# Designing a minibinder against TrkA

The target was the potassium transporter TrkA from Micromonosporaceae.

Target sequence, possibly a single domain: MVGVAYAFSTAARQRLGVVQHRDGRRDLVIYDPQEPDSALHTAALTESEARTVAELLGAPVLVDRSVPR

Starting binder: DLEIRIVLSPDVHIVVERQADGNYTIYFYRRIRGRLQLQRREDVRARNIEAALLRVRARVAPENHPFIDDVIAVPAQ

Modelled complex:
């Protein structure tokens, strides 16, 4: 497998990643804090689905769309 | 603490890590006997990720340049 994996830590101390495969697939990854090279959760996305997620993350956030908790 | 892992092949990985001071460290890995082993480590004074990735570009064979250029271009799109 060849591609690029981006990873960073959020303010909430979660390690997040995006794996970009050369065929266009994207994985959204939450890494295990105790095993940083291992994924705790993975969402496998097609290229089209990844574009949808990117649009949603970059969209203007309406106040009433925030998580109700 | 941004980290970018560039996988040129199953046996050749390059990791670019942004340090707390804003500089970058580039790690060149090669798989030897089934294990990724660090072959080279470079500290790069760069103001942004693009500059650090250009250093990676300078260290890899020309056939990999289009792939590195695509990695550089993604944030600029």

All structures and binding changes were predicted computationally, not measured in the lab.

## Trial 1

Given p.Asp1Arg, p.Arg5Leu, p.Val7Gly and p.Val71Thr, binding was expected to be weaker than with the starting design, the initial reference. The binder's first strand had made backbone hydrogen bonds from Asp1, Arg5 and Val7 to target Arg15, Ala5 and Gly3, respectively. The variant could not be placed reliably. Glycine may have loosened this strand while removing the side chain that rested on target Val2.

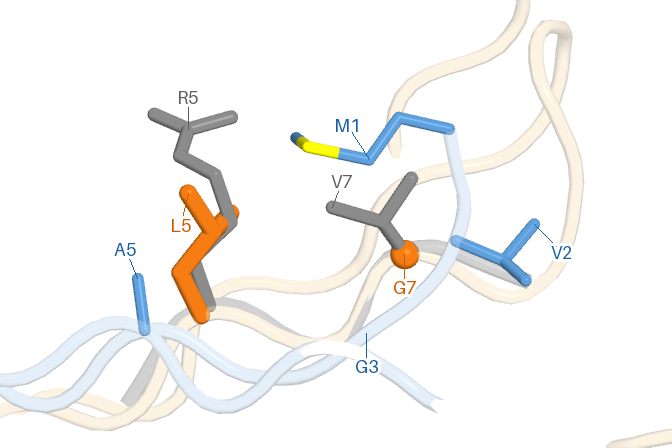
Binder p.Arg5Leu and p.Val7Gly, with old side chains gray, new ones orange, and target Met1, Val2, Gly3 and Ala5 blue. Only one of the repeated predictions is pictured each time, with dashes for its possible hydrogen bonds; the text counts only contacts that most of the models share.

## Trial 2

The complex bearing p.His13Gln, p.Asn64Asp and p.Phe67Leu was predicted to be tighter, and this binder became the reference. In its second helix, Phe67 had lain against target Gly3, Val4 and Arg22; Leu67 kept only Val4. However, binder Val7 and Leu8 gained backbone hydrogen bonds to target Arg22, and binder Val71 settled against target Tyr6. The smaller leucine may have allowed closer seating, though it was not tested apart from the other substitutions, which made no steady contact.

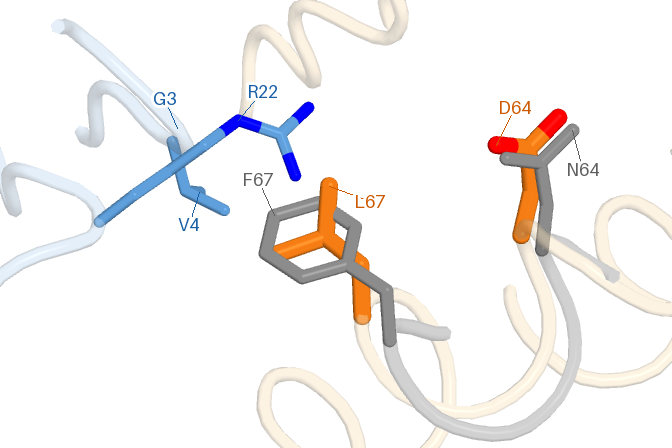
Binder p.Phe67Leu and p.Asn64Asp with target Gly3, Val4 and Arg22.

## Trial 3

Once p.Leu2Glu, p.Glu3Leu and p.Val7Gln were introduced, predicted binding became far weaker, with no dependable pose. Leucine could not reproduce binder Glu3's salt bridge with target Arg15, and polar glutamine probably suited target Val2 less well than valine had.

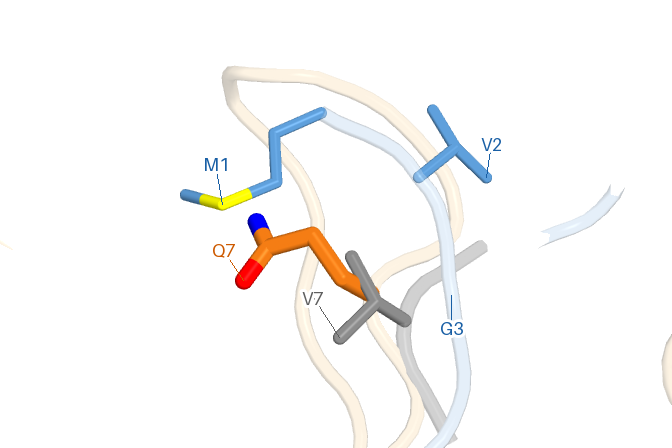
Binder p.Val7Gln with target Met1, Val2 and Gly3.

## Trial 4

The p.Glu50Arg variant outperformed the reference in predicted binding and replaced it. The substitution reversed a charge in the binder's first helix, but neither residue steadily touched the target, so the contacts did not explain the gain.

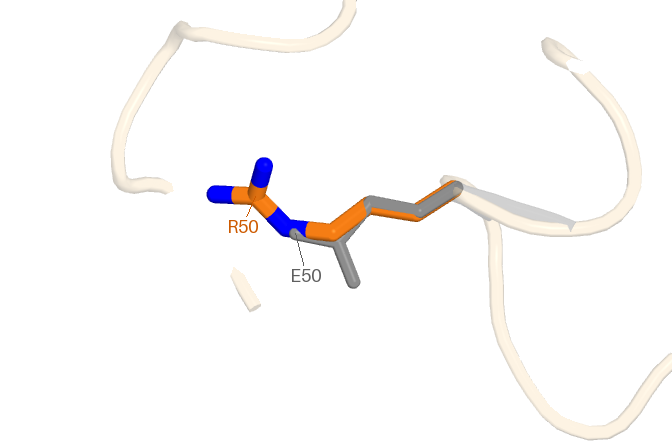
Binder p.Glu50Arg, with no target residue close enough to draw.

## Trial 5

With p.Ile4Leu, computed affinity fell far below the reference. Binder Ile4, in the first strand, had rested against target Tyr6, and the variant had no convincing placement. Leucine is similarly sized and hydrophobic, which suggested that isoleucine's strand-favoring β-branched shape mattered.

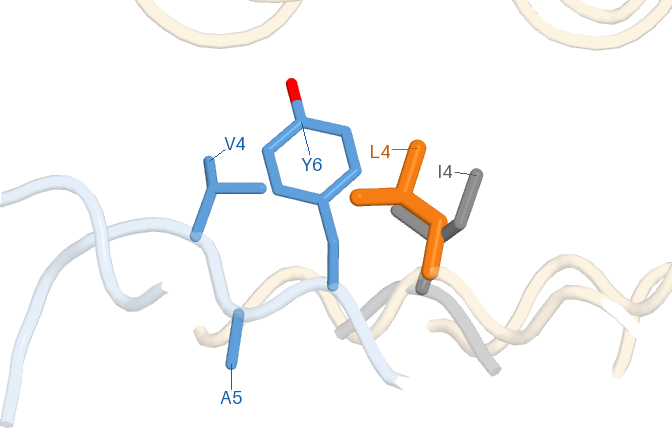
Binder p.Ile4Leu with target Val4, Ala5 and Tyr6.

## Trial 6

For p.Ile4Val, p.Val7Ala and p.Ser9Gly, predicted affinity was sharply down. Binder Val4 still met target Tyr6, and binder Ala7 kept its backbone hydrogen bonds but no longer reached target Val2. Target Arg22 lost its hydrogen bond to binder Leu8 and its slight contact with binder position 9. Backbone pairing apparently needed support from fuller side chains.

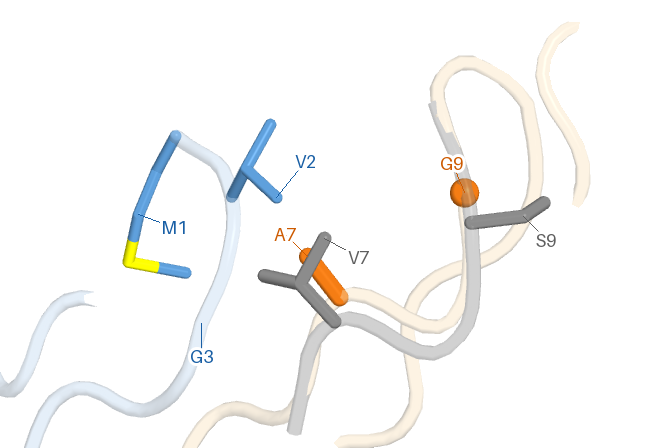
Binder p.Val7Ala and p.Ser9Gly with target Met1, Val2 and Gly3.

## Trial 7

Given p.Arg33Gly, expected binding was essentially unaltered, and the reference stayed. This binder loop position made no lasting target contact with either residue, consistent with its tolerance.

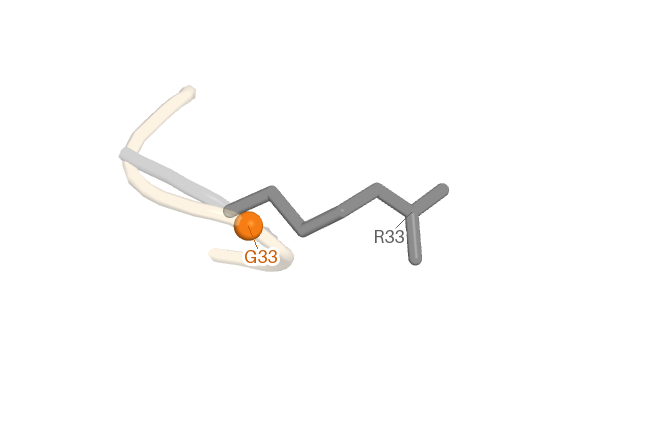
Binder p.Arg33Gly, with no target residue close enough to draw.

## Trial 8

The complex bearing p.Glu3Leu, p.Arg5Glu, p.Leu8Ala and p.Leu67Met was predicted to be much looser, and its arrangement was uncertain. Binder Glu3, Arg5 and Leu8 had bonded through their backbones to target Ala7, Ala5 and Arg22, while binder Leu67 only grazed the target in this reference. The new side chains could in principle keep those bonds, so the harm may have been indirect.

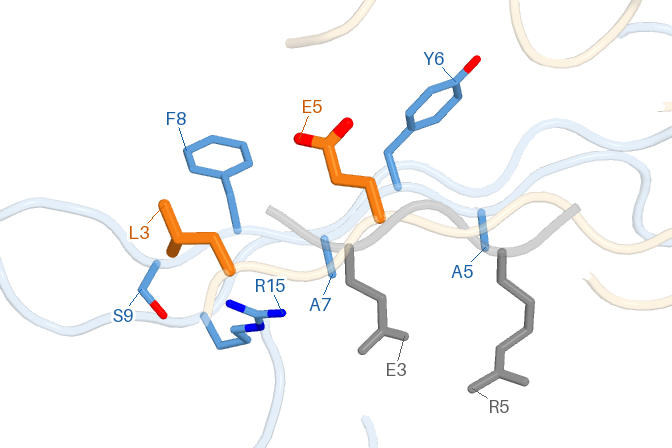
Binder p.Glu3Leu and p.Arg5Glu with target Ala5, Tyr6, Ala7 and Arg15.

## Trial 9

Once p.Ile4Met was introduced, modelled binding became far weaker, and no trustworthy pose emerged. Like leucine, methionine is hydrophobic but lacks β-branching, reinforcing the inference that contact with target Tyr6 depended on shape.

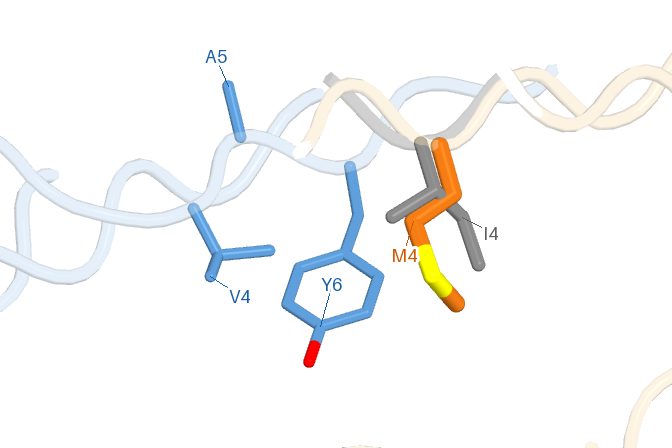
Binder p.Ile4Met with target Val4, Ala5 and Tyr6.

## Trial 10

The variant with p.Asp1Ser, p.Glu3Arg and p.Val56Ile greatly underperformed the reference in predicted binding and could not be positioned reliably. In this reference, binder Asp1 held the salt bridge with target Arg15 and hydrogen bonded to target Ser9, while binder Val56 made no steady contact. Removing both acids and adding arginine plausibly turned attraction to Arg15 into repulsion.

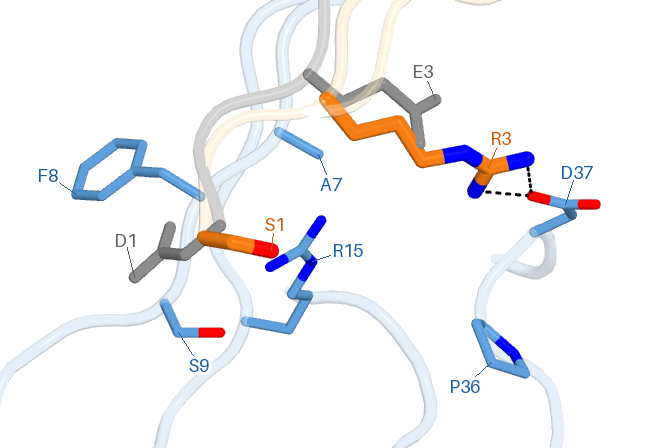
Binder p.Glu3Arg and p.Asp1Ser with target Ala7, Ser9, Arg15 and Asp37.

## Trial 11

With p.Asp1Ile, p.Leu2Ala, p.Arg5Glu and p.Val74Ala, computed affinity decreased greatly, leaving the pose unresolved. Isoleucine could not supply binder Asp1's charge beside target Arg15. The alanines also shortened binder Leu2, which had brushed target Ala7 and Phe8, and binder Val74, which had brushed target Tyr6. No single cause could be isolated.

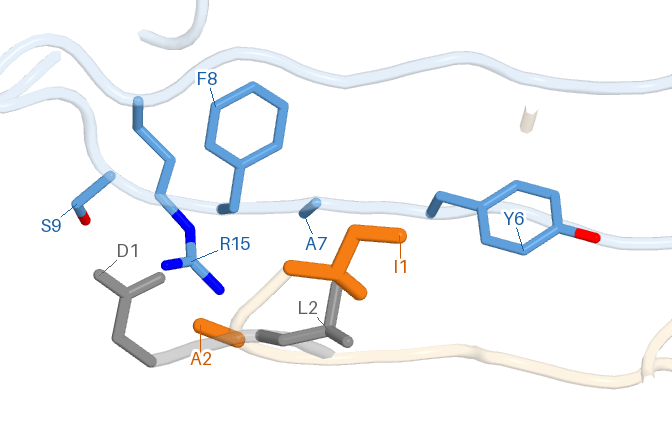
Binder p.Asp1Ile and p.Leu2Ala with target Ala7, Phe8, Ser9 and Arg15.

## Trial 12

For p.Asp1Met, p.Val7Met and p.Ala52Val, predicted affinity was down. Binder Met1 kept the backbone hydrogen bond to target Arg15 but lost the salt bridge and the contacts with target Ser9. Binder Met7 still paired with target Gly3 but gave up target Val2 and Arg22. Either loss could have contributed; binder position 52 remained outside the interface.

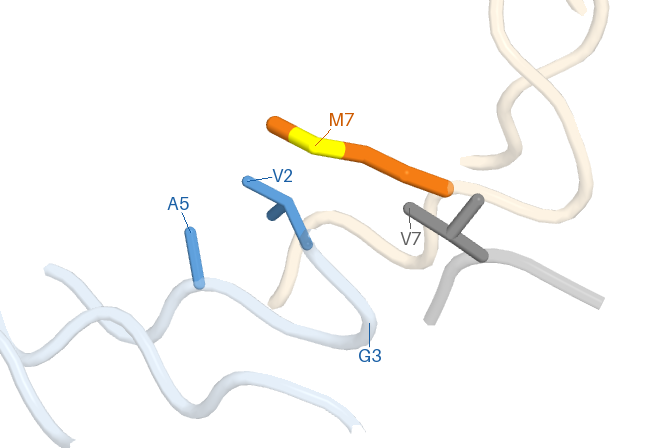
Binder p.Val7Met with target Val2, Gly3 and Ala5.

## Trial 13

Given p.Asp70Ser, binding was expected to stay about the same, and the substitution was not kept. Neither residue at this position in the binder's second helix engaged the target consistently.

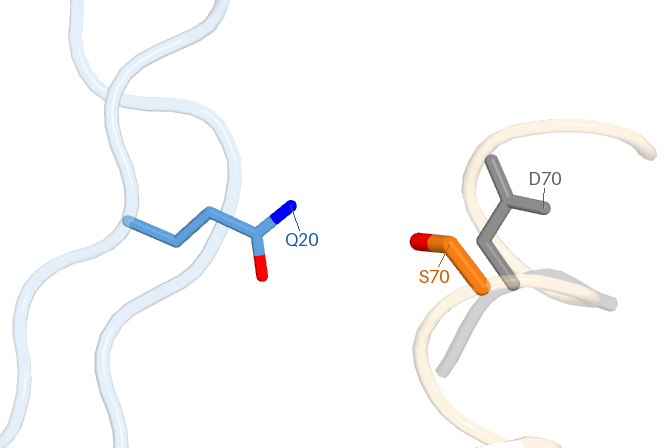
Binder p.Asp70Ser with target Gln20.

## Trial 14

The complex bearing p.Arg5Glu, p.Val7Ala and p.Leu8Phe was predicted to be far looser, with no clear binding mode. All three positions had supplied backbone hydrogen bonds from the binder's first strand. Alanine probably fell short of target Val2 again, while the reversed charge or bulky ring may have further disturbed the pairing.

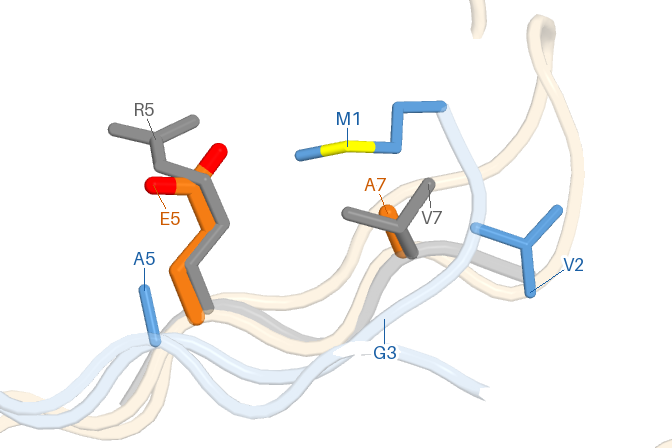
Binder p.Val7Ala and p.Arg5Glu with target Met1, Val2, Gly3 and Ala5.

## Trial 15

Once p.Leu2Phe, p.Glu3Leu and p.Ile4Pro were introduced, predicted binding became much weaker and the pose uncertain. Proline lacks a backbone amide hydrogen and fits poorly within strands. It may have disrupted both the packing against target Tyr6 and the neighboring pairing with target Ala5 and Ala7, although it was not tested alone.

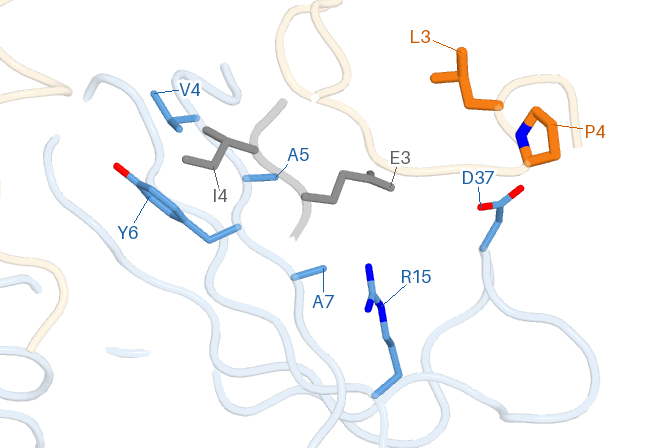
Binder p.Glu3Leu and p.Ile4Pro with target Ala5, Tyr6, Ala7 and Arg15.

## Trial 16

The p.Val7Thr variant underperformed the reference in predicted binding. Threonine preserved the contacts with target Val2 and Gly3, and binder Ile6 gained packing against target Val4, but position 7's backbone hydrogen bond to target Arg22 disappeared. Since threonine resembles valine in shape, its polar hydroxyl was probably the drawback beside a hydrophobic partner.

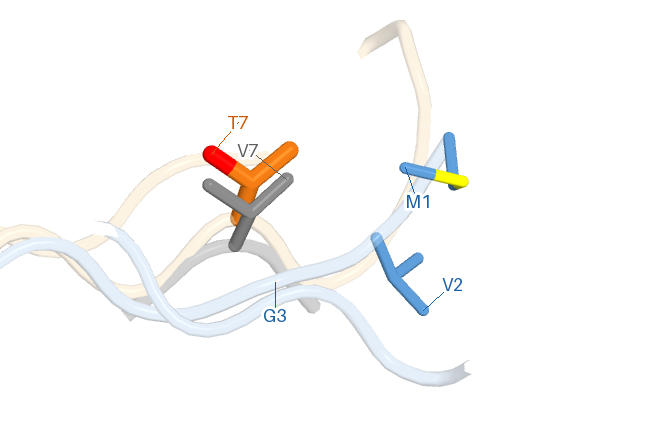
Binder p.Val7Thr with target Met1, Val2 and Gly3.

## Trial 17

With p.Ile4Val, p.Arg5Ala, p.Ile6Thr and p.Val7Trp, computed affinity dropped steeply, and no reliable complex was obtained. The side chain facing target Tyr6 shrank while the one facing target Val2 grew much larger. Poor fit at either site was plausible, but four consecutive strand substitutions obscured the cause.

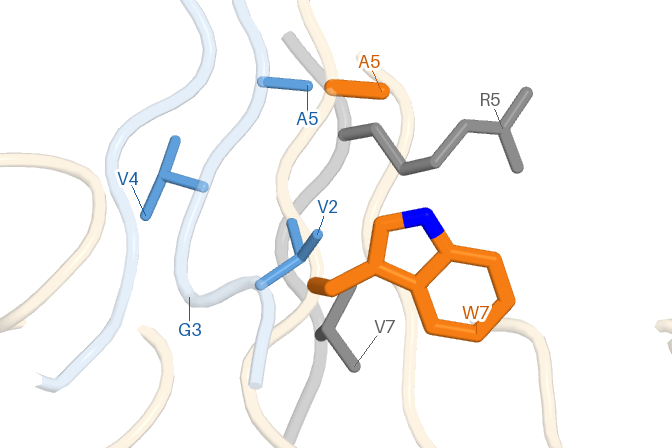
Binder p.Val7Trp and p.Arg5Ala with target Val2, Gly3, Val4 and Ala5.

## Trial 18

For p.Val56Ile, p.His65Arg, p.Asp70Ser and p.Pro75Leu, predicted affinity was up, and the variant became the reference. Of the new residues, only Ser70 made steady contact, hydrogen bonding to target Gln20. Elsewhere in the binder's second helix, Asp64 gained a salt bridge with target Arg22, Leu67 packed against target Gly3, and Val74 replaced Val71 against target Tyr6. Since p.Asp70Ser alone had been neutral, the gain apparently required other substitutions; removing proline may have regularized the helix.

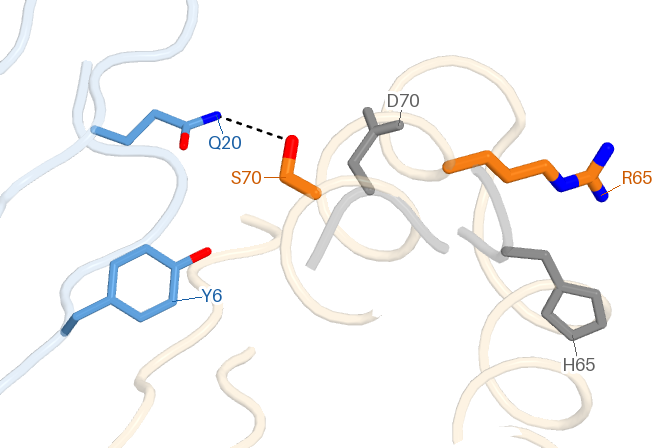
Binder p.Asp70Ser and p.His65Arg with target Tyr6 and Gln20.

## Trial 19

Given p.Asp1Ser, p.Gln13Asp, p.Gln19Glu and p.Leu67Tyr, expected binding was diminished. Binder Ser1 only skimmed the target, losing aspartate's hydrogen bond to the backbone of target Ser9. Binder Tyr67 covered target Gly3, Val4 and Arg22 as leucine had, and the two second-strand positions stayed out of contact. The lost bond or the ring's bulk may have been responsible.

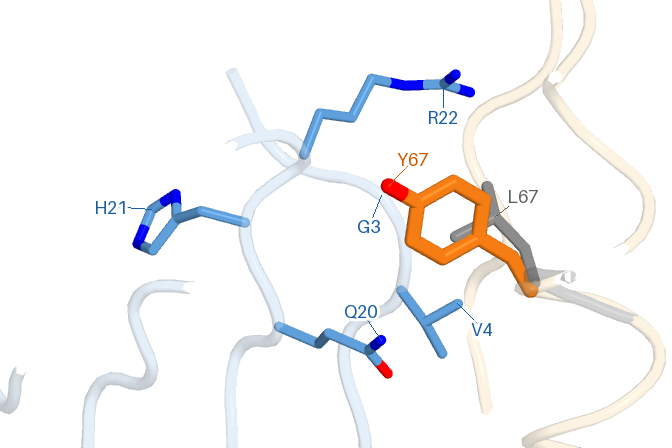
Binder p.Leu67Tyr with target Gly3, Val4, Gln20 and Arg22.

## What the target wants from a binder

The best design came from trial 18 and was predicted to bind far better than the start. It carried p.His13Gln, p.Glu50Arg, p.Val56Ile, p.Asn64Asp, p.His65Arg, p.Phe67Leu, p.Asp70Ser and p.Pro75Leu.

Final binder: DLEIRIVLSPDVQIVVERQADGNYTIYFYRRIRGRLQLQRREDVRARNIRAALLRIRARVAPEDRPLIDSVIAVLAQ

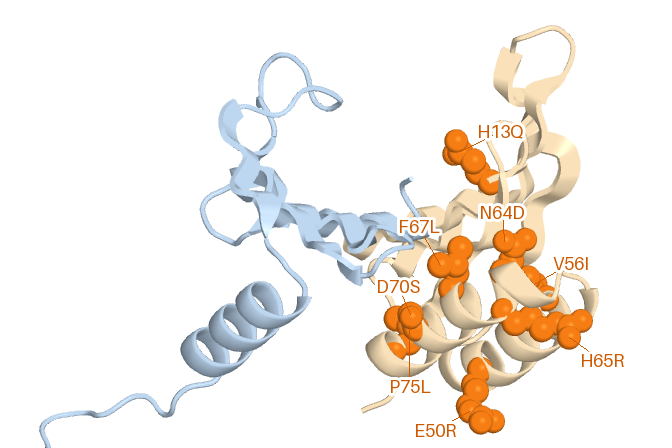
The final complex, with the target pale blue, the binder pale orange, and side chains differing from the start as orange spheres.

The predictions favored an intact first strand, with binder positions 3, 5 and 7 pairing through their backbones with target Ala7, Ala5 and Gly3, and the backbone at 7 and 8 bonding to target Arg22. The clearest side-chain preferences were hydrophobic and β-branched: binder Ile4 against target Tyr6 and binder Val7 against target Val2. Acidic residues at binder positions 1 and 3 appeared to suit target Arg15, though that evidence came from combined substitutions.

In the second helix, the favored design placed aliphatic Leu67 and Val71 against target Val4, and Val74 against target Tyr6. Binder Asp64 offered an acid to target Arg22, and binder Ser70 a small polar group to target Gln20.

The predictions argued against leucine or methionine at binder position 4 and threonine at 7. Less directly, they disfavored resizing position 7, removing the acids near target Arg15, and putting glycine or proline in the pairing strand. Every variant that altered that strand was predicted to bind less well, and all gains came from substitutions outside it.